Our target was a bacterial winged helix-turn-helix transcriptional regulator: MGSRRISPELDNALGFNIYRVALLFRKELMKALSDYRMTPEQWQVMQTLWSTEGQLTQNDVAHLTLRDKHTVSRILARLERDGWIKKHPHPTDARAYIVAPTDQAKTLRHEVPSKLHRHFADILSELGTGEAEELLYLLKKLRHRLGDIS

We began with this 70-residue minibinder: SKELEKLIEELQQMIDDIEERIAKLNEELEESDTDDYEEDASGDEELNNLSAMLFELKFMLEQAQEQLAQ

The predicted pose of the binder on its target:
């Protein structure tokens, strides 16, 4: 590891800072999720399942999480093994399945997101309400330009 | 233009290489018989890096293809 500090050029680059904040937030997610032994990536899938109130196919999960099918397949296998989800036959496609939270996972639907919210609340309080709203708007603007789902 | 077509081919090759790396890494993680949260967390971090590279490359490919169609 050569550099002991970030160069001024990188420090002022938007892309560098966006990616760096994402890396730092992932570390905080690891801390907040440690009691559940759930990786941030597994959490993203659970968050998606809890928020949609529907049953999702593997392709739906991949689309909503911006992940490839191989990664989603492995994550779903881990979540099923650990009792967070169940797989059910797809009603019209015999080669597909739908996934949904288990009854046990449904009881945690509010607890886990609330814990994460509390964990991040202090960090995000650095932004004033107007600043947080503007940042969210600008981030959504970039997601749209990059062809993300609306 | 031949320059733009060459760029498109290079971007596609890079995309294919990263997609293969992603598939192989997931196979390695799944075939490991360890029920190790730490191994999954480390592997998912690497997959996030590969996915970010893939997303950027696919965006560049789309831009190059749109430019060629003009």

The site was rich in arginine, with the target's R26, R37, R67, R74 and R78 alongside polar T39, H70 and T71, acidic E41 and hydrophobic M30. The binder met it with two helices joined by a loop. From its first helix, N26 hydrogen-bonded to target T71 and R74. From its second, Y37 lay against target M30, R37, M38 and T39, while D44 hydrogen-bonded to target T39 and formed a salt bridge with R74.

All the structures and binding effects that follow were computed, and none was measured.

## Round 1

A41D+D44N+L47G+N49H probably left the binder holding the target far less tightly than the starting design, according to the prediction. No reliable complex emerged. On the binder's second helix, D44N removed the charge that had paired with target R74, A41D put a carboxylate where alanine had touched target M30, and N49H replaced a hydrogen-bond partner of target Y19. Any of these, or the helix-loosening glycine, could have been responsible.

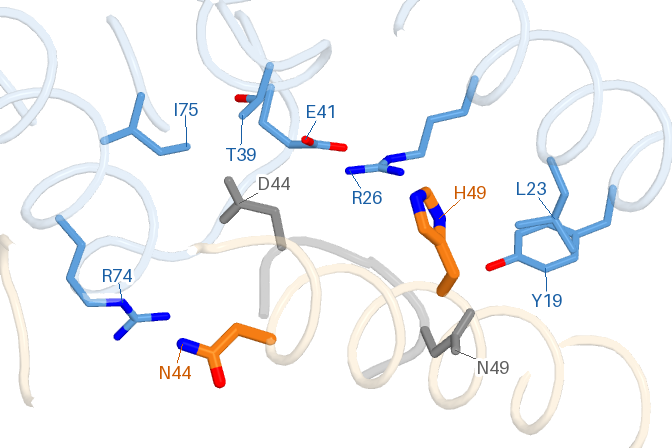
D44N and N49H are shown near target Y19, T39, E41 and R74, with old side chains gray, new ones orange and target residues blue. Each close-up shows one of several predicted models, with close polar atoms joined by dashes; the discussion ignores those that don't recur across predictions.

## Round 2

E30D+D35N+D44R+F59Y yielded a binder predicted to grip far less firmly than the starting design, and its placement was uncertain. Of the binder residues replaced, only D44 had made substantial contacts. Arginine there would face target R74, so repulsion was a plausible cause.

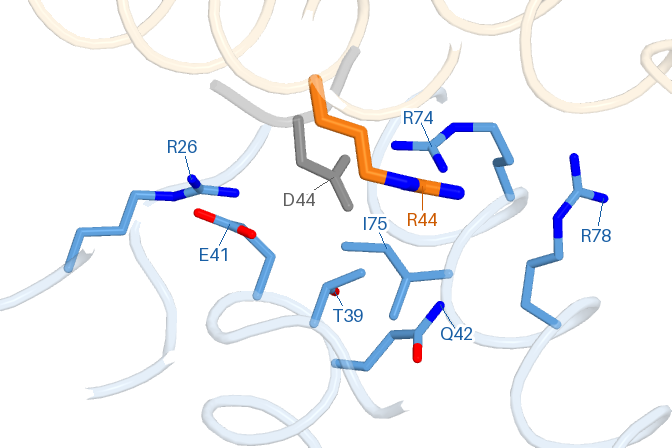
D44R is laid onto the earlier pose, near target T39, E41 and R74.

## Round 3

Under D44H alone, interaction with the target was predicted to be strongly disfavoured. This one substitution was enough to leave the binder without a dependable position. Histidine is bulkier than aspartate and carries no negative charge, so it presumably could not link target T39 and R74. We kept the starting design.

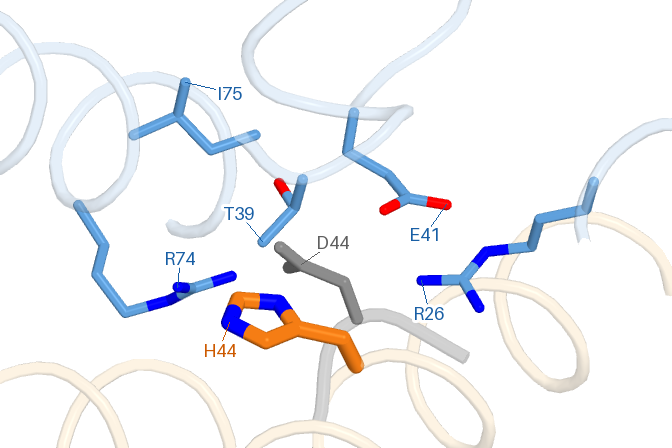
D44H is overlaid on the earlier pose, beside target T39, E41 and R74.

## Round 4

With S32K+D40Q+L47A+F55N, the binder was expected to hold the target more tightly, and this became the best design so far. On its second helix, Q40 traded salt bridges with target R74 and R78 for hydrogen bonds to Q42 and R78. Binder N55 hydrogen-bonded to the backbone of target L66, whereas phenylalanine had made no lasting contact. Binder K32 had no steady partner, and A47 stayed marginal.

The loop engaged too. Binder D33 gained salt bridges to target R78 and R81, and a backbone hydrogen bond to R78 passed from binder L29 to T34. These polar contacts may explain the gain, but no single substitution could be credited.

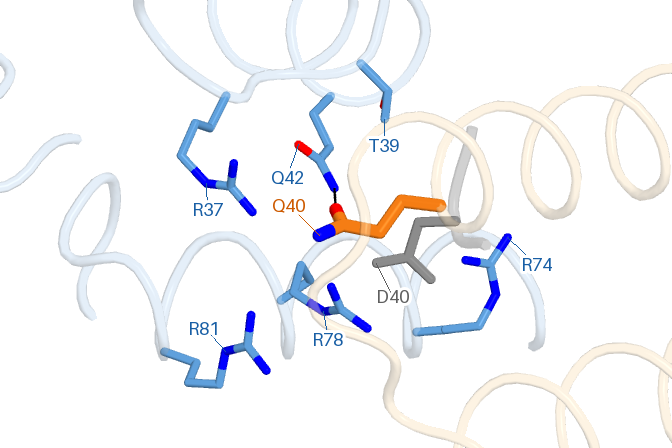
D40Q is shown with target Q42, R74, R78 and R81.

## Round 5

N26Y+D35E+A47G+L54F gave a binder whose modelled grip was much weaker than that of the round 4 design. It found no convincing place on the target. Binder N26 had fitted against target H70, T71 and R74, where a tyrosine ring may have been too large, and glycine may have destabilised the second helix.

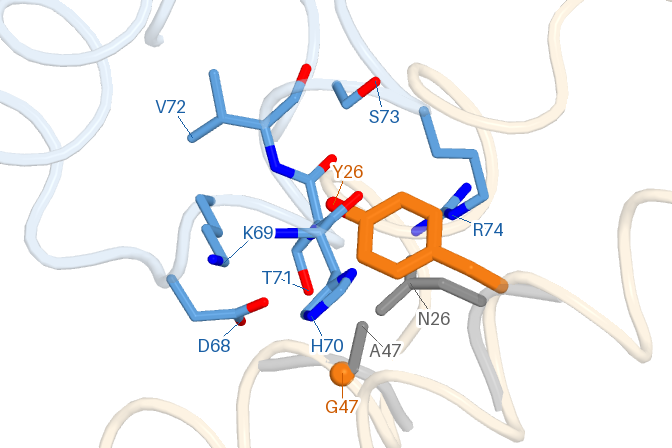
N26Y and A47G are laid onto the earlier pose, near target H70, T71 and R74.

## Round 6

Under N26Q+E38W+G43Y+N48D, the computed interaction was heavily disfavoured, with no trustworthy arrangement of the chains. Binder N48 had hydrogen-bonded to target E41 and R67, and aspartate might have been repelled by E41. Tyrosine at binder position 43 also added bulk near target R74, while glutamine lengthened the amide at 26.

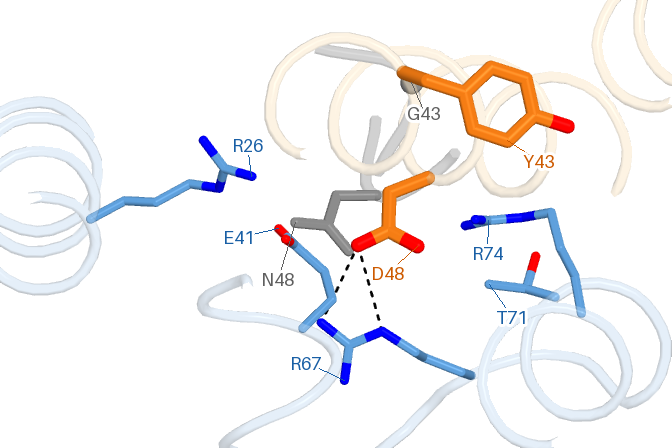
N48D and G43Y are shown with target E41, R67 and R74.

## Round 7

L29R+D35P+D44E+A47E was expected to leave binding far looser than in the best design so far, and the new contacts could not be established. D44E kept the charge but lengthened its reach toward target R74. L29R put a positive charge beside that same arginine, and D35P removed the loop acid paired with target R81, so there were several suspects.

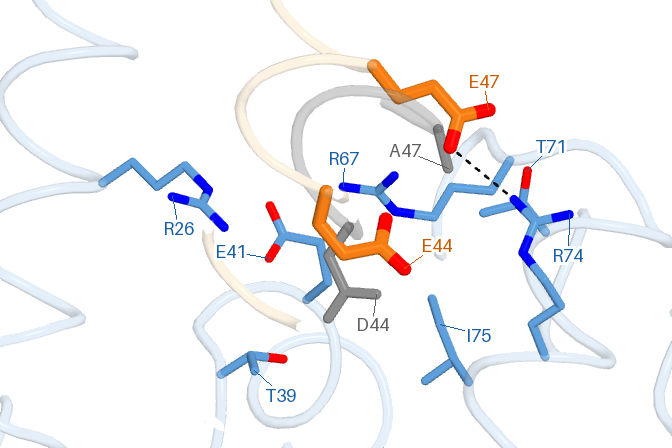
D44E and A47E are shown with target T39, E41, T71 and R74.

## Round 8

A23S+L29P+Y37H+A47T produced a binder predicted to grip much less firmly, with no settled position. Binder Y37 had hydrogen-bonded to the backbones of target M30 and M38, which the shorter histidine might not reach. Proline could also have disrupted the first helix where L29 had rested on target R74.

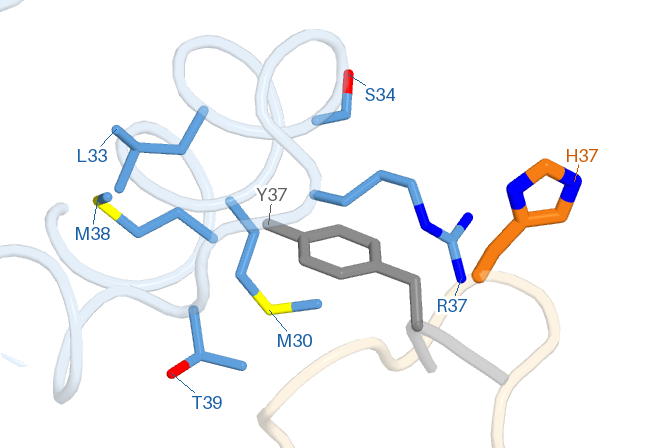
Y37H is overlaid on the earlier pose, among target M30, S34, R37 and M38.

## Round 9

Under N26I+E30L+A41Y+D44N, binding was modelled as strongly disfavoured, and the complex was poorly defined. Target R74 stood to lose both its hydrogen bond from binder N26 and its salt bridge from binder D44. Tyrosine may also have crowded the spot where the binder's small A41 had met target M30.

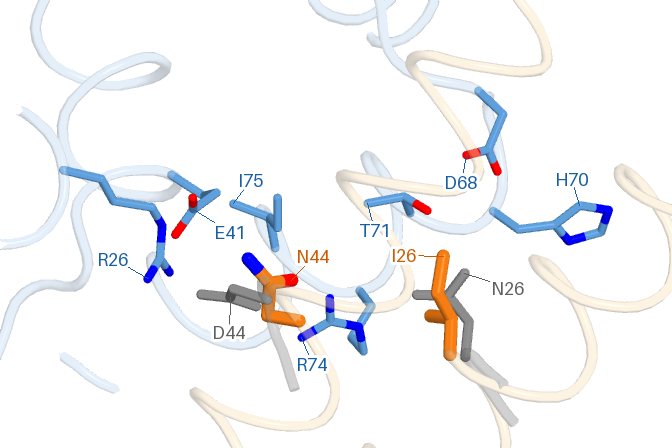
D44N and N26I are laid onto the earlier pose, near target E41, H70, T71 and R74.

## Round 10

A23L+E38D+S51N+F59R probably left the binder attached far less tightly, by the calculation, although this time the contacts could be read. Binder L23 still touched target H70, and N51 kept serine's hydrogen bond to the backbone of target L66 while adding one to that of D68.

However, F59R lost the hydrophobic contact with target L146, and E38D lost a glancing one with target M30. Those losses may have mattered; an added hydrogen bond was no guarantee of improvement.

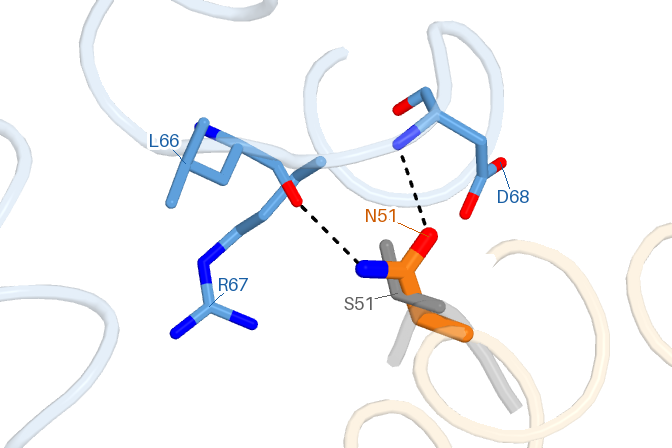
S51N is shown beside target L66, R67 and D68.

## Round 11

I22Y+Y37V+D44T+F59I yielded a far weaker predicted grip than the round 4 design, and no reliable docking. Valine lacked the ring and hydroxyl that binder Y37 had set against the target around M38, while threonine at 44 could not form a salt bridge with target R74. Either loss could have contributed.

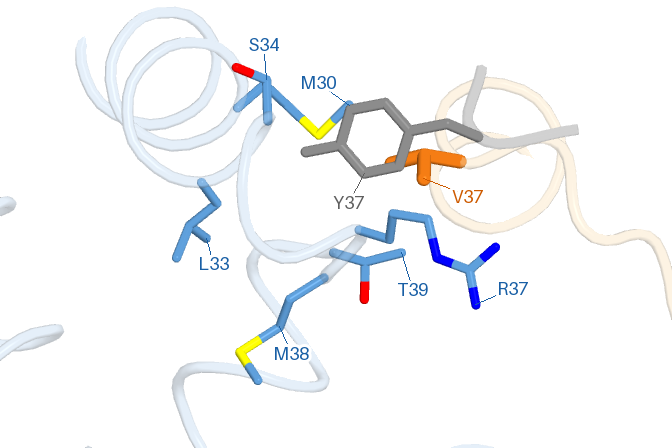
Y37V is shown among target M30, S34, R37, M38 and T39.

## Round 12

Under S51D alone, interaction with the target was predicted to be favoured, and we carried the substitution forward. Serine on the binder's second helix had hydrogen-bonded to the backbone of target L66. Aspartate instead bonded to target T71 and the backbone of D68, and lay against R67. A short carboxylate is a good hydrogen-bond acceptor, which likely suited this stretch where a target loop met a helix.

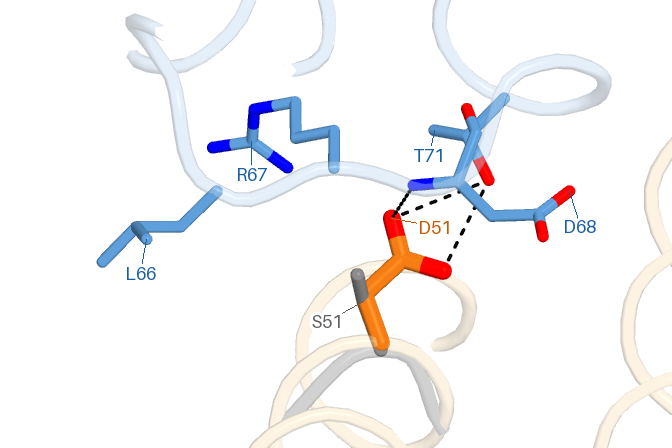
S51D is shown with target L66, R67, D68 and T71.

## Round 13

E30Y+T34Q+Y37T+D44R was expected to leave the binder holding much less tightly than the round 12 design. No credible bound arrangement appeared. Once again, the binder's charge was reversed opposite target R74, this time with the ring at binder position 37 also gone, and the effects could not be separated.

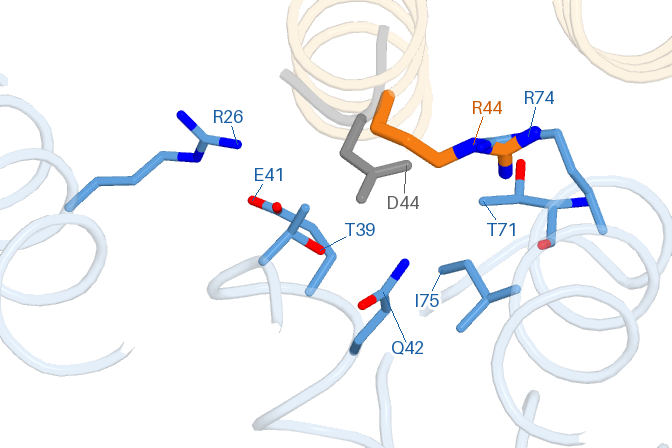
D44R is overlaid on the earlier pose, near target T39, E41 and R74.

## Round 14

K24D+E45Q+N48T+E56Q yielded a binder computed to grip more firmly, and it became the best design so far. On the second helix, T48 kept asparagine's hydrogen bond to target R67 but dropped its contact with E41, while Q45 rested against target R26 as glutamate had. Binder positions 24 and 56 had no lasting contact before or after, and binder Y37 gained packing against target M30. These modest shifts did not clearly explain the improvement.

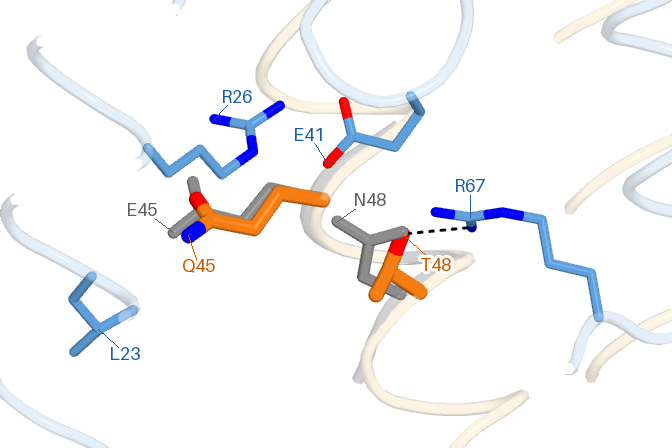
N48T and E45Q are shown with target L23, R26, E41 and R67.

## Round 15

Under A23K+D33G+Q45E+Q67E, the predicted interaction was essentially unaffected, so we kept the round 14 design. Binder G33 gave up the loop's salt bridges from that position to target R78 and R81, while binder E45 gained one with target R26. Perhaps these changes offset each other. The binder's K23 touched target H70 as alanine had, and its E67 had no steady partner.

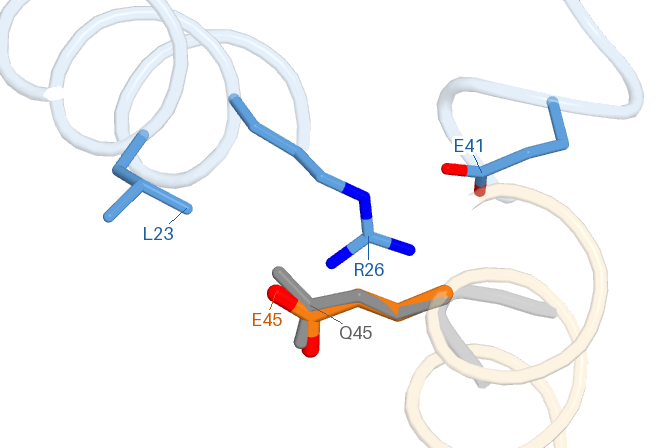
Q45E is shown near target L23, R26 and E41.

## Round 16

A23K+N26D+Q40I+Q45E was predicted to leave the binder far more loosely bound, and its position was unresolved. A23K and Q45E had been tolerated in the previous combination, so suspicion fell on the others. Aspartate at binder position 26 lacked asparagine's hydrogen-bond donor near target T71, and isoleucine at 40 could not hydrogen-bond to target Q42.

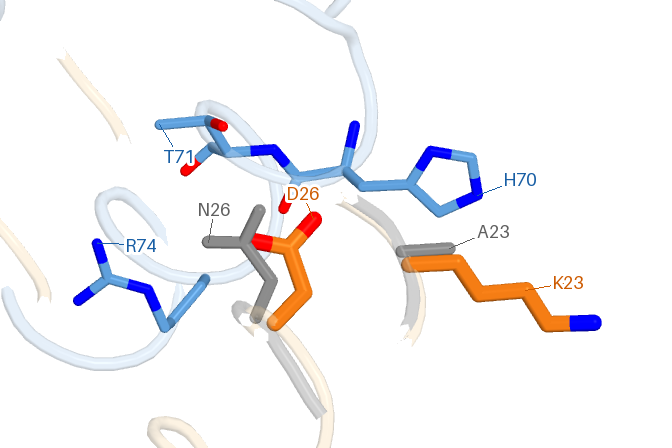
N26D and A23K are laid onto the earlier pose, beside target H70, T71 and R74.

## The design we ended with

The overall best came from round 14. It carried K24D+S32K+D40Q+E45Q+L47A+N48T+S51D+F55N+E56Q and was predicted to bind far better than the start, with a confidently modelled interface.

Its sequence was: SKELEKLIEELQQMIDDIEERIADLNEELEEKDTDDYEEQASGDQEATNLDAMLNQLKFMLEQAQEQLAQ

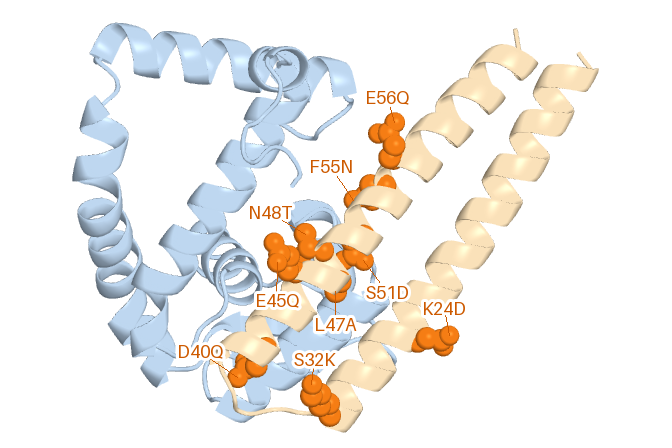
The whole final complex is shown with the target pale blue, the binder pale orange and the side chains that differ from the start as orange spheres.

So what did this target want? The predictions favoured short acidic side chains at binder positions 44 and 51, the positions tested alone: D44 linking target T39 and R74, and D51 meeting target T71 and the D68 backbone. With less direct evidence, they favoured the binder's small amide N26 against target T71 and R74, and its Y37, with both ring and hydroxyl, against target M30 and M38.

Around those positions, the favoured design offered an acidic loop to target R78 and R81, neutral polar Q40, T48 and N55 to target Q42, R67 and L66 respectively, and hydrophobic F59 to target L146.

Above all, the predictions argued against replacing binder D44, N26 or Y37, since every variant that did so fared far worse, even with similar chemistry. They also disfavoured combinations that put glycine or proline into the binder's helices, or bulky rings at its small positions 41 and 43, though none of those substitutions was tested alone.